A surface rich in carboxylates is awkward to bind, because covering them strips away water that the binder must replace with polar partners. This site, on a DUF3850 domain-containing protein from Bacillota, mixes an acidic helix with hydrophobic side chains on nearby loops. The binder is an antibody Fv, numbered sequentially along each chain. Every structure and outcome here is computed, and nothing has been measured.

Target: MISVKGDDFKMAEHTRHKLKIKEDFANAIITGDKNFEIRKNDRGFQRGDLIEFVVVDDKGVAHHHEIDEYIYKINYVMNGYGLKNGYVVFGIEDVFK

Starting design: VH: QVQLVQSGAEVKKPGSSVKVSCKASGGTISNSPVSWVRQAPGQGLEWMGWIYPIKGKTNYAQKFQGRVIITADESSNTAYMELNSLKSEDTAVYYCAKKNFYDYSSSNYVRIYAFQIWGQGTMVTVSS VL: DIVLTQTPLSLPVSLGDQASISCRSSQSVVDYNGFNRVHWYLQKPGQSPKLLIYKAEYRDSGVPDRFSGSGSGTDFTLKISRVEAEDLGVYFCSQKVVPSPVTFGAGTKLELK

Backbone model:
């Protein structure tokens, strides 16, 4: 099968969300150990939406991180199952994998 | 496979600026960071910074902060590196380079983290 | 910045020799998932660098199996089991451990005696 490359991807057709994240979670996403997020669904997260992470410290100050080199796509969204009202779990994958 | 082709050699006077281009073919410039690395004659390699064109995000090495501007034009599939206030020690070959995210020859697409794709280099000579 | 120290700076060889090049980092280059973020490049005269080994031990596609990399933490080695004429040039190690900037070793020139 043809691998996904940037020339087959149309970024302007998807909602792009910039999300703050703590370093430990960003590290886990880079390894692939963590491929999901739990978030208040205040932005209408949908399958196919794009995620850019910004690593922040405990004071909310942005720091450089390897995750700056990546963009992720939401591949699955669910709610219920013990989540607080208004929260979702969504899966993510590297857009250019 | 992505190939990177850079603009031709330049001769510059001290105090001037240079802008080197890096055009991608066989793939997009935009889908991963484009780094710039230079090599003074007979010397080692020095990383200058990168741009991730889709995000519009840049990251500059501290040594070049304030003197380097890295840009990209997605429509022409080209990245640019501009170095201002040139000095004789800026005489070097300037390379653009990209990493692949994954080793696609592996069954599990092992992450590389290294510069796999390099432009041919652009000699910039700064002399009075 | 993480300093990479290569030894030797010059390595004269005869074709068919085994060659060994060392790269030592000023601090650990192991990432949070245990990978060594050290890479090896070959630069032939008049050419751009070419990736040989990534993450200390993995050969890039198309790199002959006479090239091997090893090491962990701060000490890394590139070995060539039987040097061929096409292997001559300058070998650089490099690291890319976030948040540190990318750095390179000074190079090791592999040349004929």
């Amino acid at each position: 099968m043809i691998s996904v490359k940037g020339d087959d991807f149309k970024m302007a057709e998807h909602t792009r969300h910039k999300l703050k994240i703590k370093e430990d979670f960003a590290n886990a996403i880079i390894t692939g150990d963590k491929n999901f997020e739990i978030r208040k669904n205040d932005r209408g997260f949908q399958r196919g939406d794009l995620i850019e992470f910004v690593v922040v410290d405990d004071k909310g100050v942005a720091h450089h991180h390897e995750i700056d080199e990546y963009i992720y796509k939401i591949n699955y969204v669910m709610n219920g199952y013990g989540l607080k009202n208004g929260y979702v779990v969504f899966g993510i994958e590297d857009v250019f994998k | 496979q992505v190939q990177l082709v850079q603009s031709g050699a330049e001769v510059k006077k001290p105090g001037s600026s240079v802008k080197v281009s890096c055009k991608a073919s066989g793939g997009t410039i935009s889908n991963s960071p484009v780094s710039w690395v230079r090599q003074a004659p007979g010397q080692g390699l020095e990383w200058m910074g990168w741009i991730y064109p889709i995000k519009g995000k840049t990251n500059y090495a501290q040594k070049f902060q304030g003197r380097v501007i890295i840009t990209a034009d997605e429509s022409s599939n080209t990245a640019y590196m501009e170095l201002n206030s040139l000095k004789s020690e800026d005489t070097a070959v300037y390379y653009c380079a990209k990493k692949n995210f994954y080793d696609y020859s592996s069954s599990n697409y092992v992450r590389i983290y290294a510069f796999q794709i390099w432009g041919q280099g652009t000699m910039v000579t700064v002399s009075s | 910045d993480i300093v990479l120290t290569q030894t030797p700076l010059s390595l004269p060889v005869s074709l068919g020799d085994q060659a060994s090049i060392s790269c030592r980092s000023s601090q650990s280059v192991v990432d949070y998932n245990g990978f060594n973020r050290v890479h090896w490049y070959l630069q032939k005269p008049g050419q751009s660098p070419k990736l040989l080994i990534y993450k200390a031990e993995y050969r890039d596609s198309g790199v002959p199996d006479r090239f091997s990399g090893s090491g962990s933490g701060t000490d890394f080695t590139l070995k060539i089991s039987r040097v061929e004429a096409e292997d001559l040039g300058v070998y650089f190690c490099s690291q890319k451990v976030v948040p540190s900037p990318v750095t390179f070793g000074a190079g090791t020139k592999l040349e004929l005696k």

At the start, heavy Lys99 and light Lys96 form salt bridges with the target's Glu69, and light Arg37 with its Glu66. Heavy-chain loops cover the target's Tyr70, Ile71 and Phe96.

## Aromatics and a longer base

Heavy R111Y and Y113F with light K96R make predicted affinity far lower. Originally, heavy Arg111 lies against the target's Tyr70, heavy Tyr113 against Glu66, and light Lys96 pairs with Glu69. The candidate cannot be placed reliably, so its contacts are unknown, but losing a positive charge near an acidic surface may hurt.

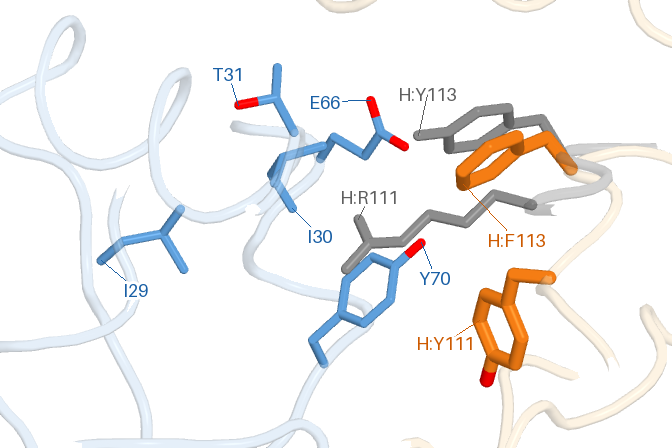
Heavy Y113F and R111Y overlaid on the earlier pose near target Glu66 and Tyr70, with old side chains gray, new ones orange and target residues blue. Dashes in these pictures mark polar contacts in a single prediction; some don't hold up in repeat predictions, and the text doesn't count them.

## Two changes in heavy CDR3

With heavy K99N and I112V, the candidate comes out behind in the prediction. Neutral asparagine cannot reproduce the lysine's salt bridge to the target's Glu69, while heavy Ile112 has no consistent contact to lose. The charge is the likelier cause, though the new binding mode is uncertain.

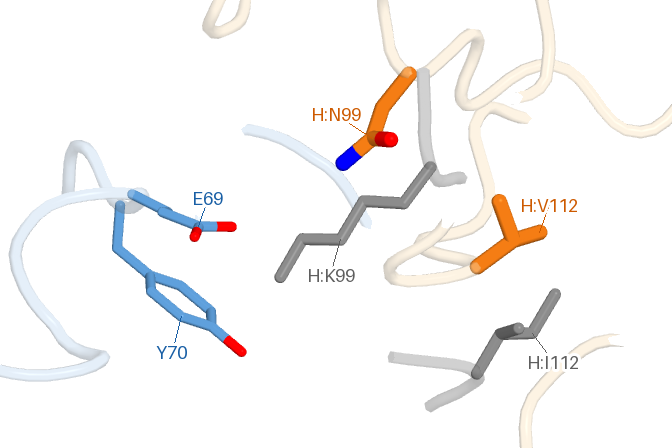
Heavy K99N and I112V near target Glu69 and Tyr70.

## Resizing heavy CDR1

Heavy N31W plus P33G is predicted to diminish binding sharply. The asparagine touches the target's Phe96, and the proline its Glu69. No dependable complex emerges; tryptophan may be too bulky, or glycine may loosen a loop that proline holds in shape.

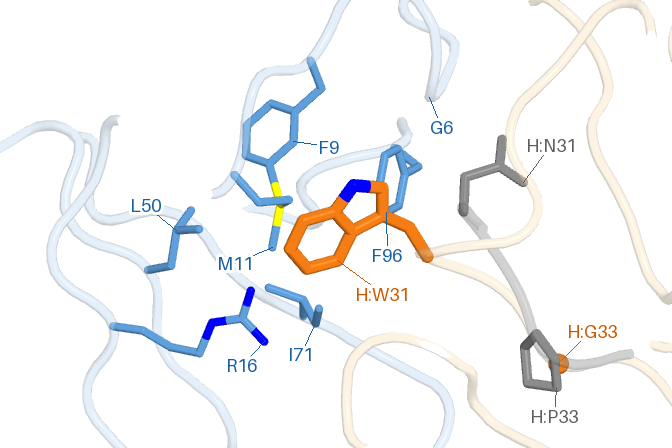
Heavy N31W and P33G overlaid on the earlier pose near target Ile71 and Phe96.

## Rearranging charges

The combination of heavy I54K, K99D and Y113F underperforms in silico. Heavy Ile54 normally touches the target's Ile71 and Phe96 and hydrogen-bonds through its backbone to Arg16. The new geometry is unresolved, but lysine near that arginine and aspartate near the target's Glu69 could both bring repulsion.

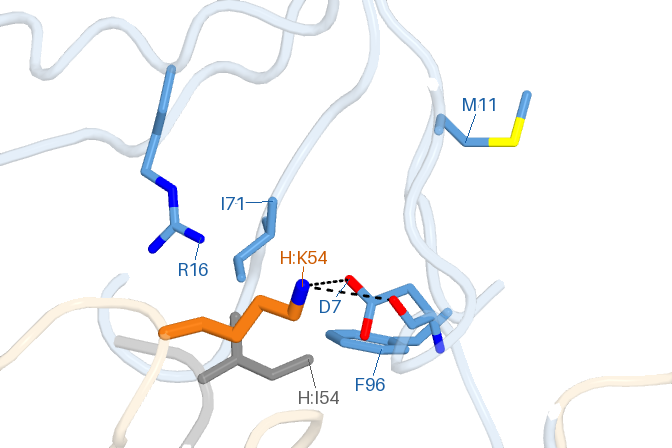
Heavy I54K near target Arg16, Ile71 and Phe96.

## Replacing two tyrosines

Predicted binding is greatly reduced by heavy Y52R and Y102W. The first tyrosine spans the target's Glu69, Tyr70 and Ile71; the second hydrogen-bonds to its Asp94. Arginine lacks the aromatic face and tryptophan the hydroxyl, though without a trustworthy model neither can be singled out.

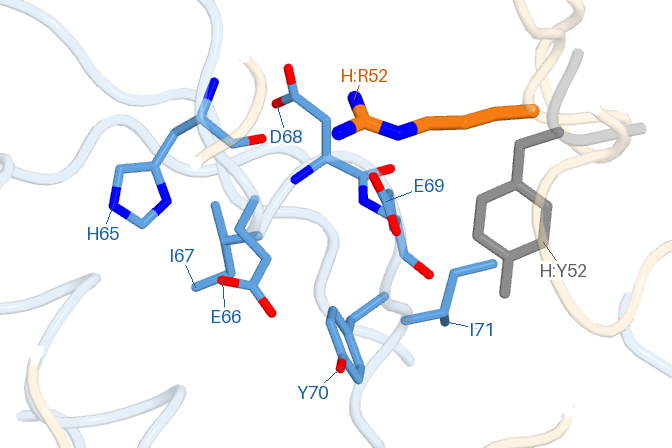
Heavy Y52R overlaid on the earlier pose near target Glu69, Tyr70 and Ile71.

## A hydroxyl and an amide

Heavy Y52F with light N33S comes out ahead in the prediction and becomes the running best. Phenylalanine keeps the tyrosine's contacts with the target's Glu69, Tyr70 and Ile71, and serine still touches its Thr31. Nearby, heavy Ser32 reaches the target's Phe96 as heavy Ile54 leaves it, and heavy Tyr113 trades Glu66 for a hydrogen bond to the Ile30 backbone. Shedding a hydroxyl may make the ring cheaper to bury, but either mutation could be responsible.

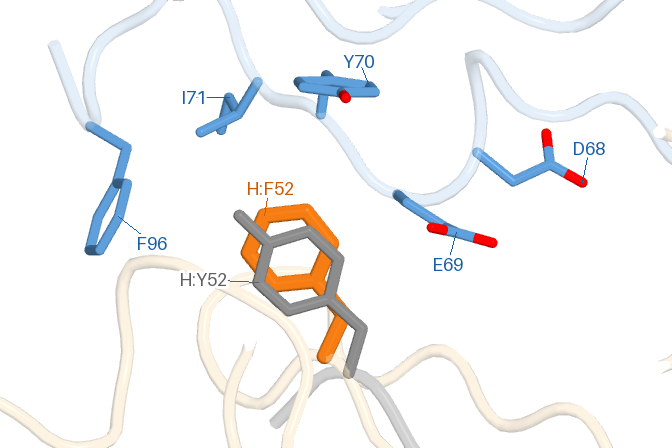
Heavy Y52F near target Glu69, Tyr70 and Ile71.

## Glycine, leucine and tyrosine

Predicted affinity is much lower with heavy F52G and F101L plus light R37Y. They remove the rings that cover the target's Glu69 to Ile71 and Phe96, along with the salt bridge to its Glu66. The candidate finds no convincing placement, perhaps because packing and charge pairing go together.

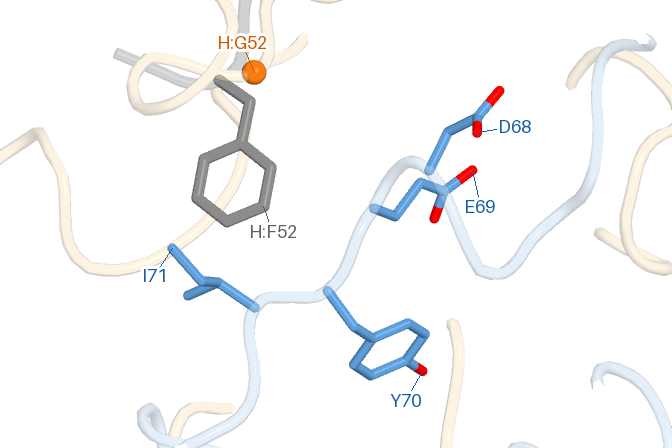
Heavy F52G overlaid on the earlier pose near target Glu69, Tyr70 and Ile71.

## Branched side chains

Heavy F101I and R111L with light R37I fall far behind in the prediction. In the running best, these positions respectively touch the target's Tyr70 and Phe96, hydrogen-bond to its Ile30 backbone, and pair with its Glu66. The new contacts are uncertain, but hydrocarbon side chains can supply neither polar interaction.

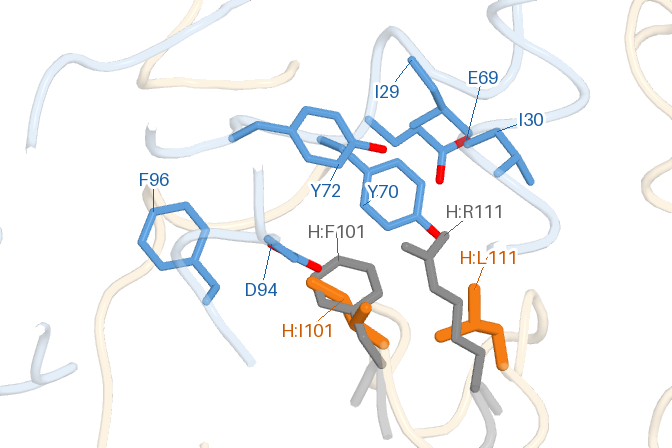
Heavy R111L and F101I near target Ile30, Tyr70 and Phe96.

## Charges in place of rings

A candidate carrying heavy W50R and Y102E underperforms badly in silico. The tryptophan rests on the target's Asp68 and Glu69, and the tyrosine hydrogen-bonds to its Asp94. Although no clear pose results, arginine probably sacrifices broad packing, and glutamate could repel Asp94.

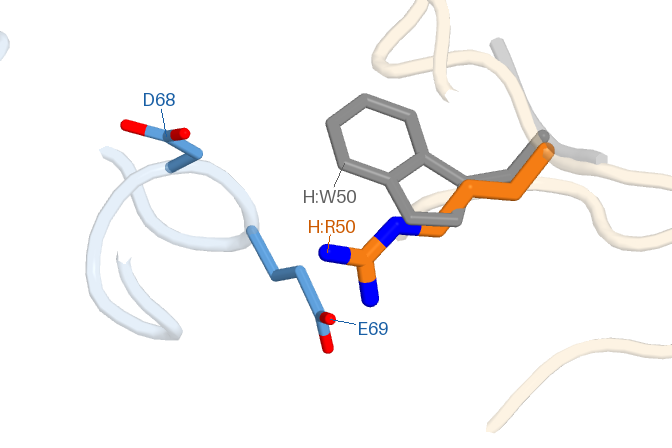
Heavy W50R overlaid on the earlier pose near target Asp68 and Glu69.

## Tryptophan and histidine

Heavy S32W and F52H leave predicted binding far weaker. Tryptophan still touches the target's Phe96, while histidine keeps the old ring's partners and adds a hydrogen bond to the Glu69 backbone. However, heavy Phe101 loses the target's Phe96 and heavy Tyr102 loses Asp94, suggesting that a local gain can unsettle a neighboring loop.

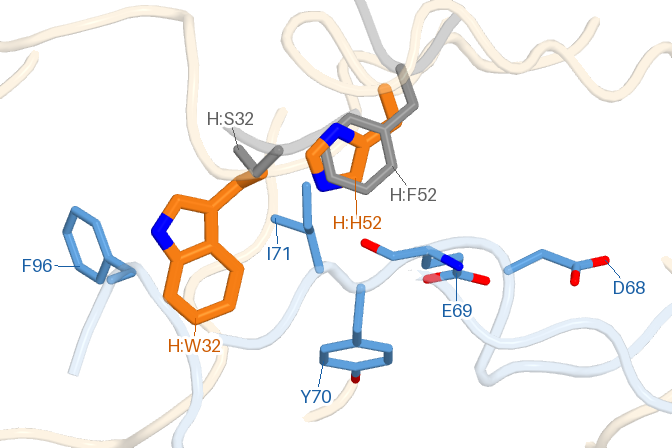
Heavy F52H and S32W near target Glu69, Tyr70 and Phe96.

## Phenylalanine on both chains

Together, heavy R111F and light Y32F are predicted to diminish binding greatly. The arginine hydrogen-bonds to the target's Ile30 backbone, and the tyrosine to its Glu66 while touching Asn27. Phenylalanine can make neither bond, a possible explanation that the unresolved complex cannot confirm.

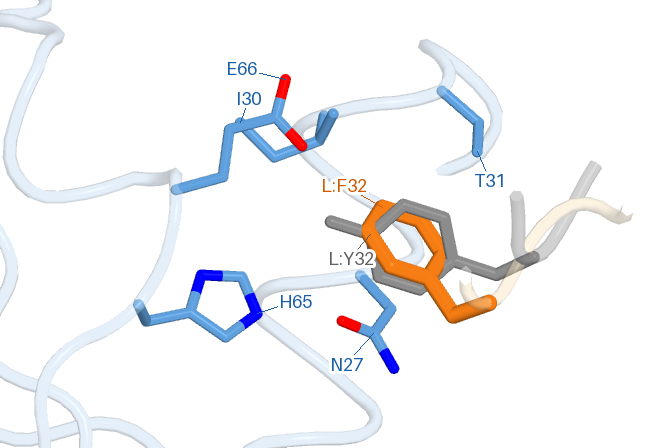
Light Y32F near target Asn27 and Glu66.

## Trading places

Swapping residues through heavy R111Y and Y113R makes predicted affinity much lower. Both originals hydrogen-bond to the target's Ile30 backbone; now the tyrosine only rests against Ile30, and the arginine forms a salt bridge with Glu66. That gain seems outweighed: light Asp31 approaches the like-charged Glu66, and heavy-chain contacts with the target's Asp68 and the hydrogen bond to Asp94 disappear.

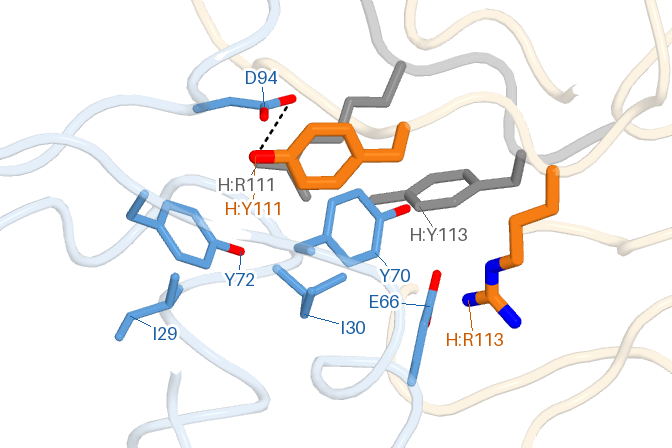
Heavy R111Y and Y113R near target Ile30 and Glu66.

## A tyrosine and two histidines

Predicted binding is greatly improved by heavy N31Y and Y113H with light V98H, and all three carry forward. Where asparagine touches only the target's Phe96, heavy Tyr31 covers Ile71, Val95 and Phe96, a hydrophobic patch suited to a ring. Heavy His113 gives up the target's Ile30 and just grazes Glu66 and Tyr70, while light His98 keeps valine's contacts with His65 and Glu66. The wider packing is an appealing explanation, though it is not tested alone.

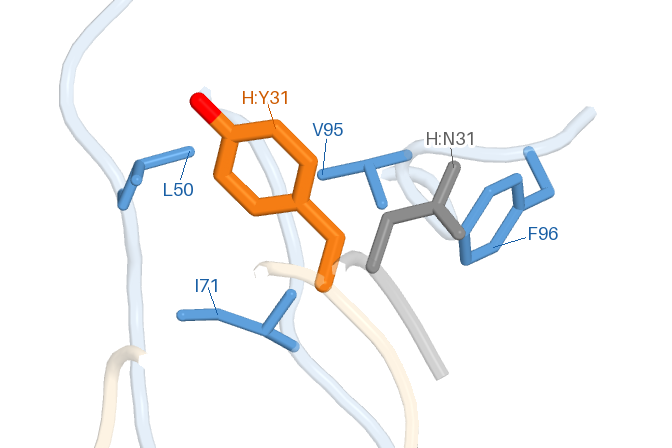
Heavy N31Y near target Ile71, Val95 and Phe96.

## Revisiting the starting residues

Heavy Y31N and F52Y put the candidate far behind the running best in the prediction, with no reliable binding mode. These reversions remove the ring over the target's Ile71, Val95 and Phe96 and restore a hydroxyl near its Glu69 to Ile71. At least one of the two earlier mutations therefore appears to matter.

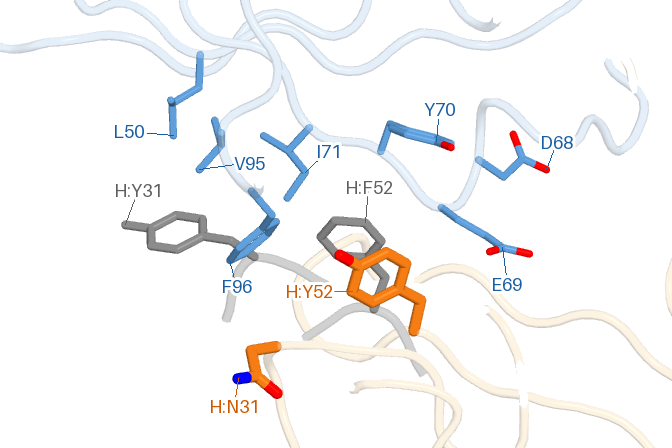
Heavy F52Y and Y31N near target Tyr70, Ile71 and Phe96.

## Threonine and leucine

Heavy Y104T with light Y32L outperforms in silico and becomes the running best. Threonine loses the tyrosine's hydrogen bond to the target's Phe96 backbone and makes no lasting contact. Leucine keeps the target's Asn27 but releases Thr31. These losses do not explain the gain.

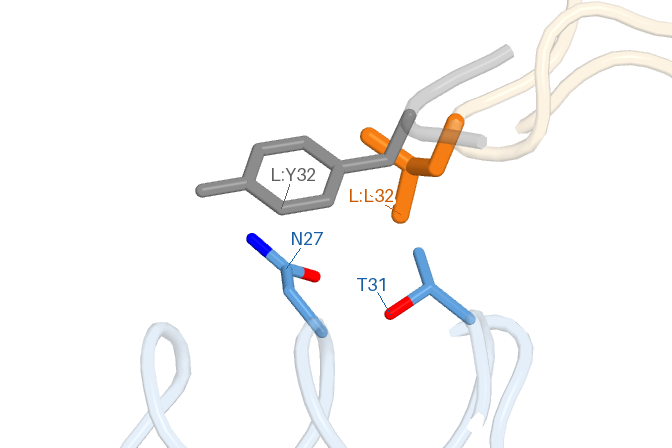
Light Y32L near target Asn27 and Thr31.

## Proline and phenylalanine

With heavy R111P and light L32F, predicted binding is sharply reduced. The arginine, which by now lies against the target's Tyr70 and pairs with Asp94, gives way to a proline that only brushes Ile30 and Thr31. Phenylalanine retains the target's Asn27, but heavy Ile54 loses its backbone bond to Arg16. The missing salt bridge and a constrained loop are plausible causes.

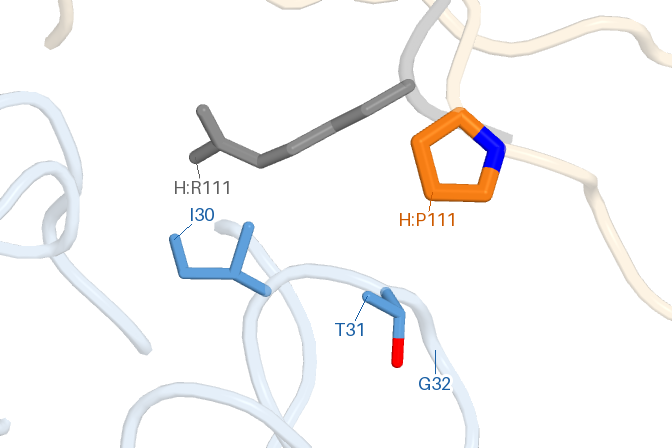
Heavy R111P near target Ile30 and Thr31, with the old binder overlaid on the new pose.

## Asparagine and leucine

Predicted affinity is far lower after heavy Y31N and F52L. Asparagine keeps the target's Val95 and Phe96 and hydrogen-bonds to its Lys97 backbone, while leucine keeps Glu69 and Tyr70. Both lose the target's Ile71. Heavy Ile54 picks it up, but apparently cannot stand in for the rings.

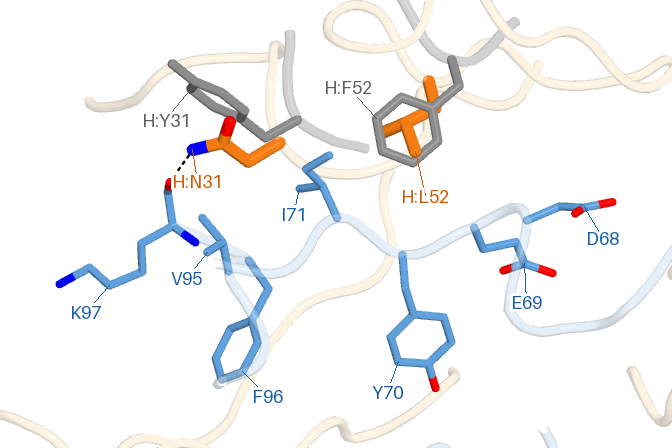
Heavy Y31N and F52L near target Ile71, Phe96 and Lys97.

## Aspartate and tyrosine

Heavy F52D with R111Y comes out far behind in the prediction. Aspartate replaces a ring beside the target's Glu69 with a like charge, and tyrosine cannot keep the salt bridge to its Asp94. Either could hurt, and the new pose is too uncertain to tell.

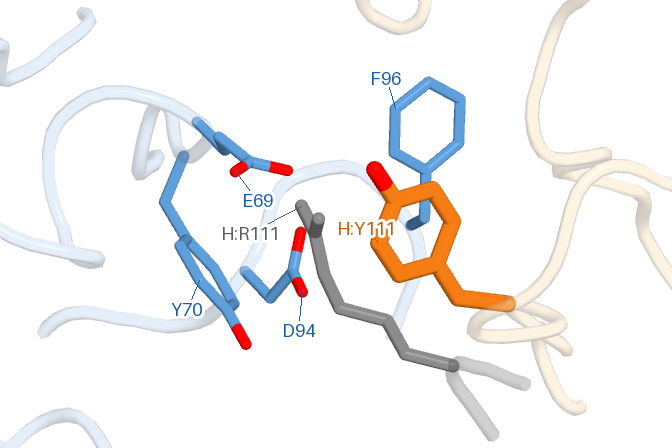
Heavy R111Y overlaid on the earlier pose near target Tyr70 and Asp94.

The best design overall carries heavy N31Y, Y52F, Y104T and Y113H with light Y32L, N33S and V98H. Its predicted affinity is far higher than the starting design's, and its interface is modelled with confidence.

Final design: VH: QVQLVQSGAEVKKPGSSVKVSCKASGGTISYSPVSWVRQAPGQGLEWMGWIFPIKGKTNYAQKFQGRVIITADESSNTAYMELNSLKSEDTAVYYCAKKNFYDTSSSNYVRIHAFQIWGQGTMVTVSS VL: DIVLTQTPLSLPVSLGDQASISCRSSQSVVDLSGFNRVHWYLQKPGQSPKLLIYKAEYRDSGVPDRFSGSGSGTDFTLKISRVEAEDLGVYFCSQKVHPSPVTFGAGTKLELK

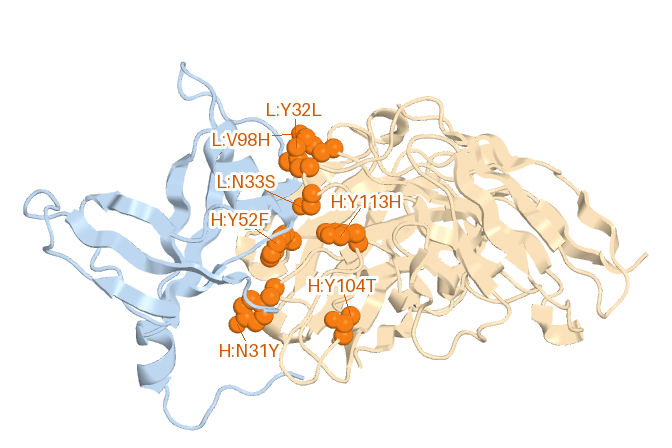
The final complex, with the target pale blue, the binder pale orange and side chains that differ from the start as orange spheres.

The predictions favor aromatic cover for the target's stretch from Asp68 to Ile71 and its Val95 and Phe96, supplied by heavy Tyr31, Trp50, Phe52 and Phe101. They also favor positive partners for its carboxylates: heavy Lys57 for Asp68, heavy Lys99 for Glu69, heavy Arg111 for Asp94 and light Arg37 for Glu66. Every candidate that replaces any of the last three falls behind, although mutations always come in groups, so individual roles remain inferences.

The computed results argue against acids facing the target's carboxylates, against small or charged replacements for the central rings, and against adding a polar bond at the expense of neighboring contacts. Heavy 104 and light 32 appear to tolerate smaller side chains. Above all, the predictions favor keeping rings on the target's Ile71 and Phe96 while preserving the surrounding salt bridges.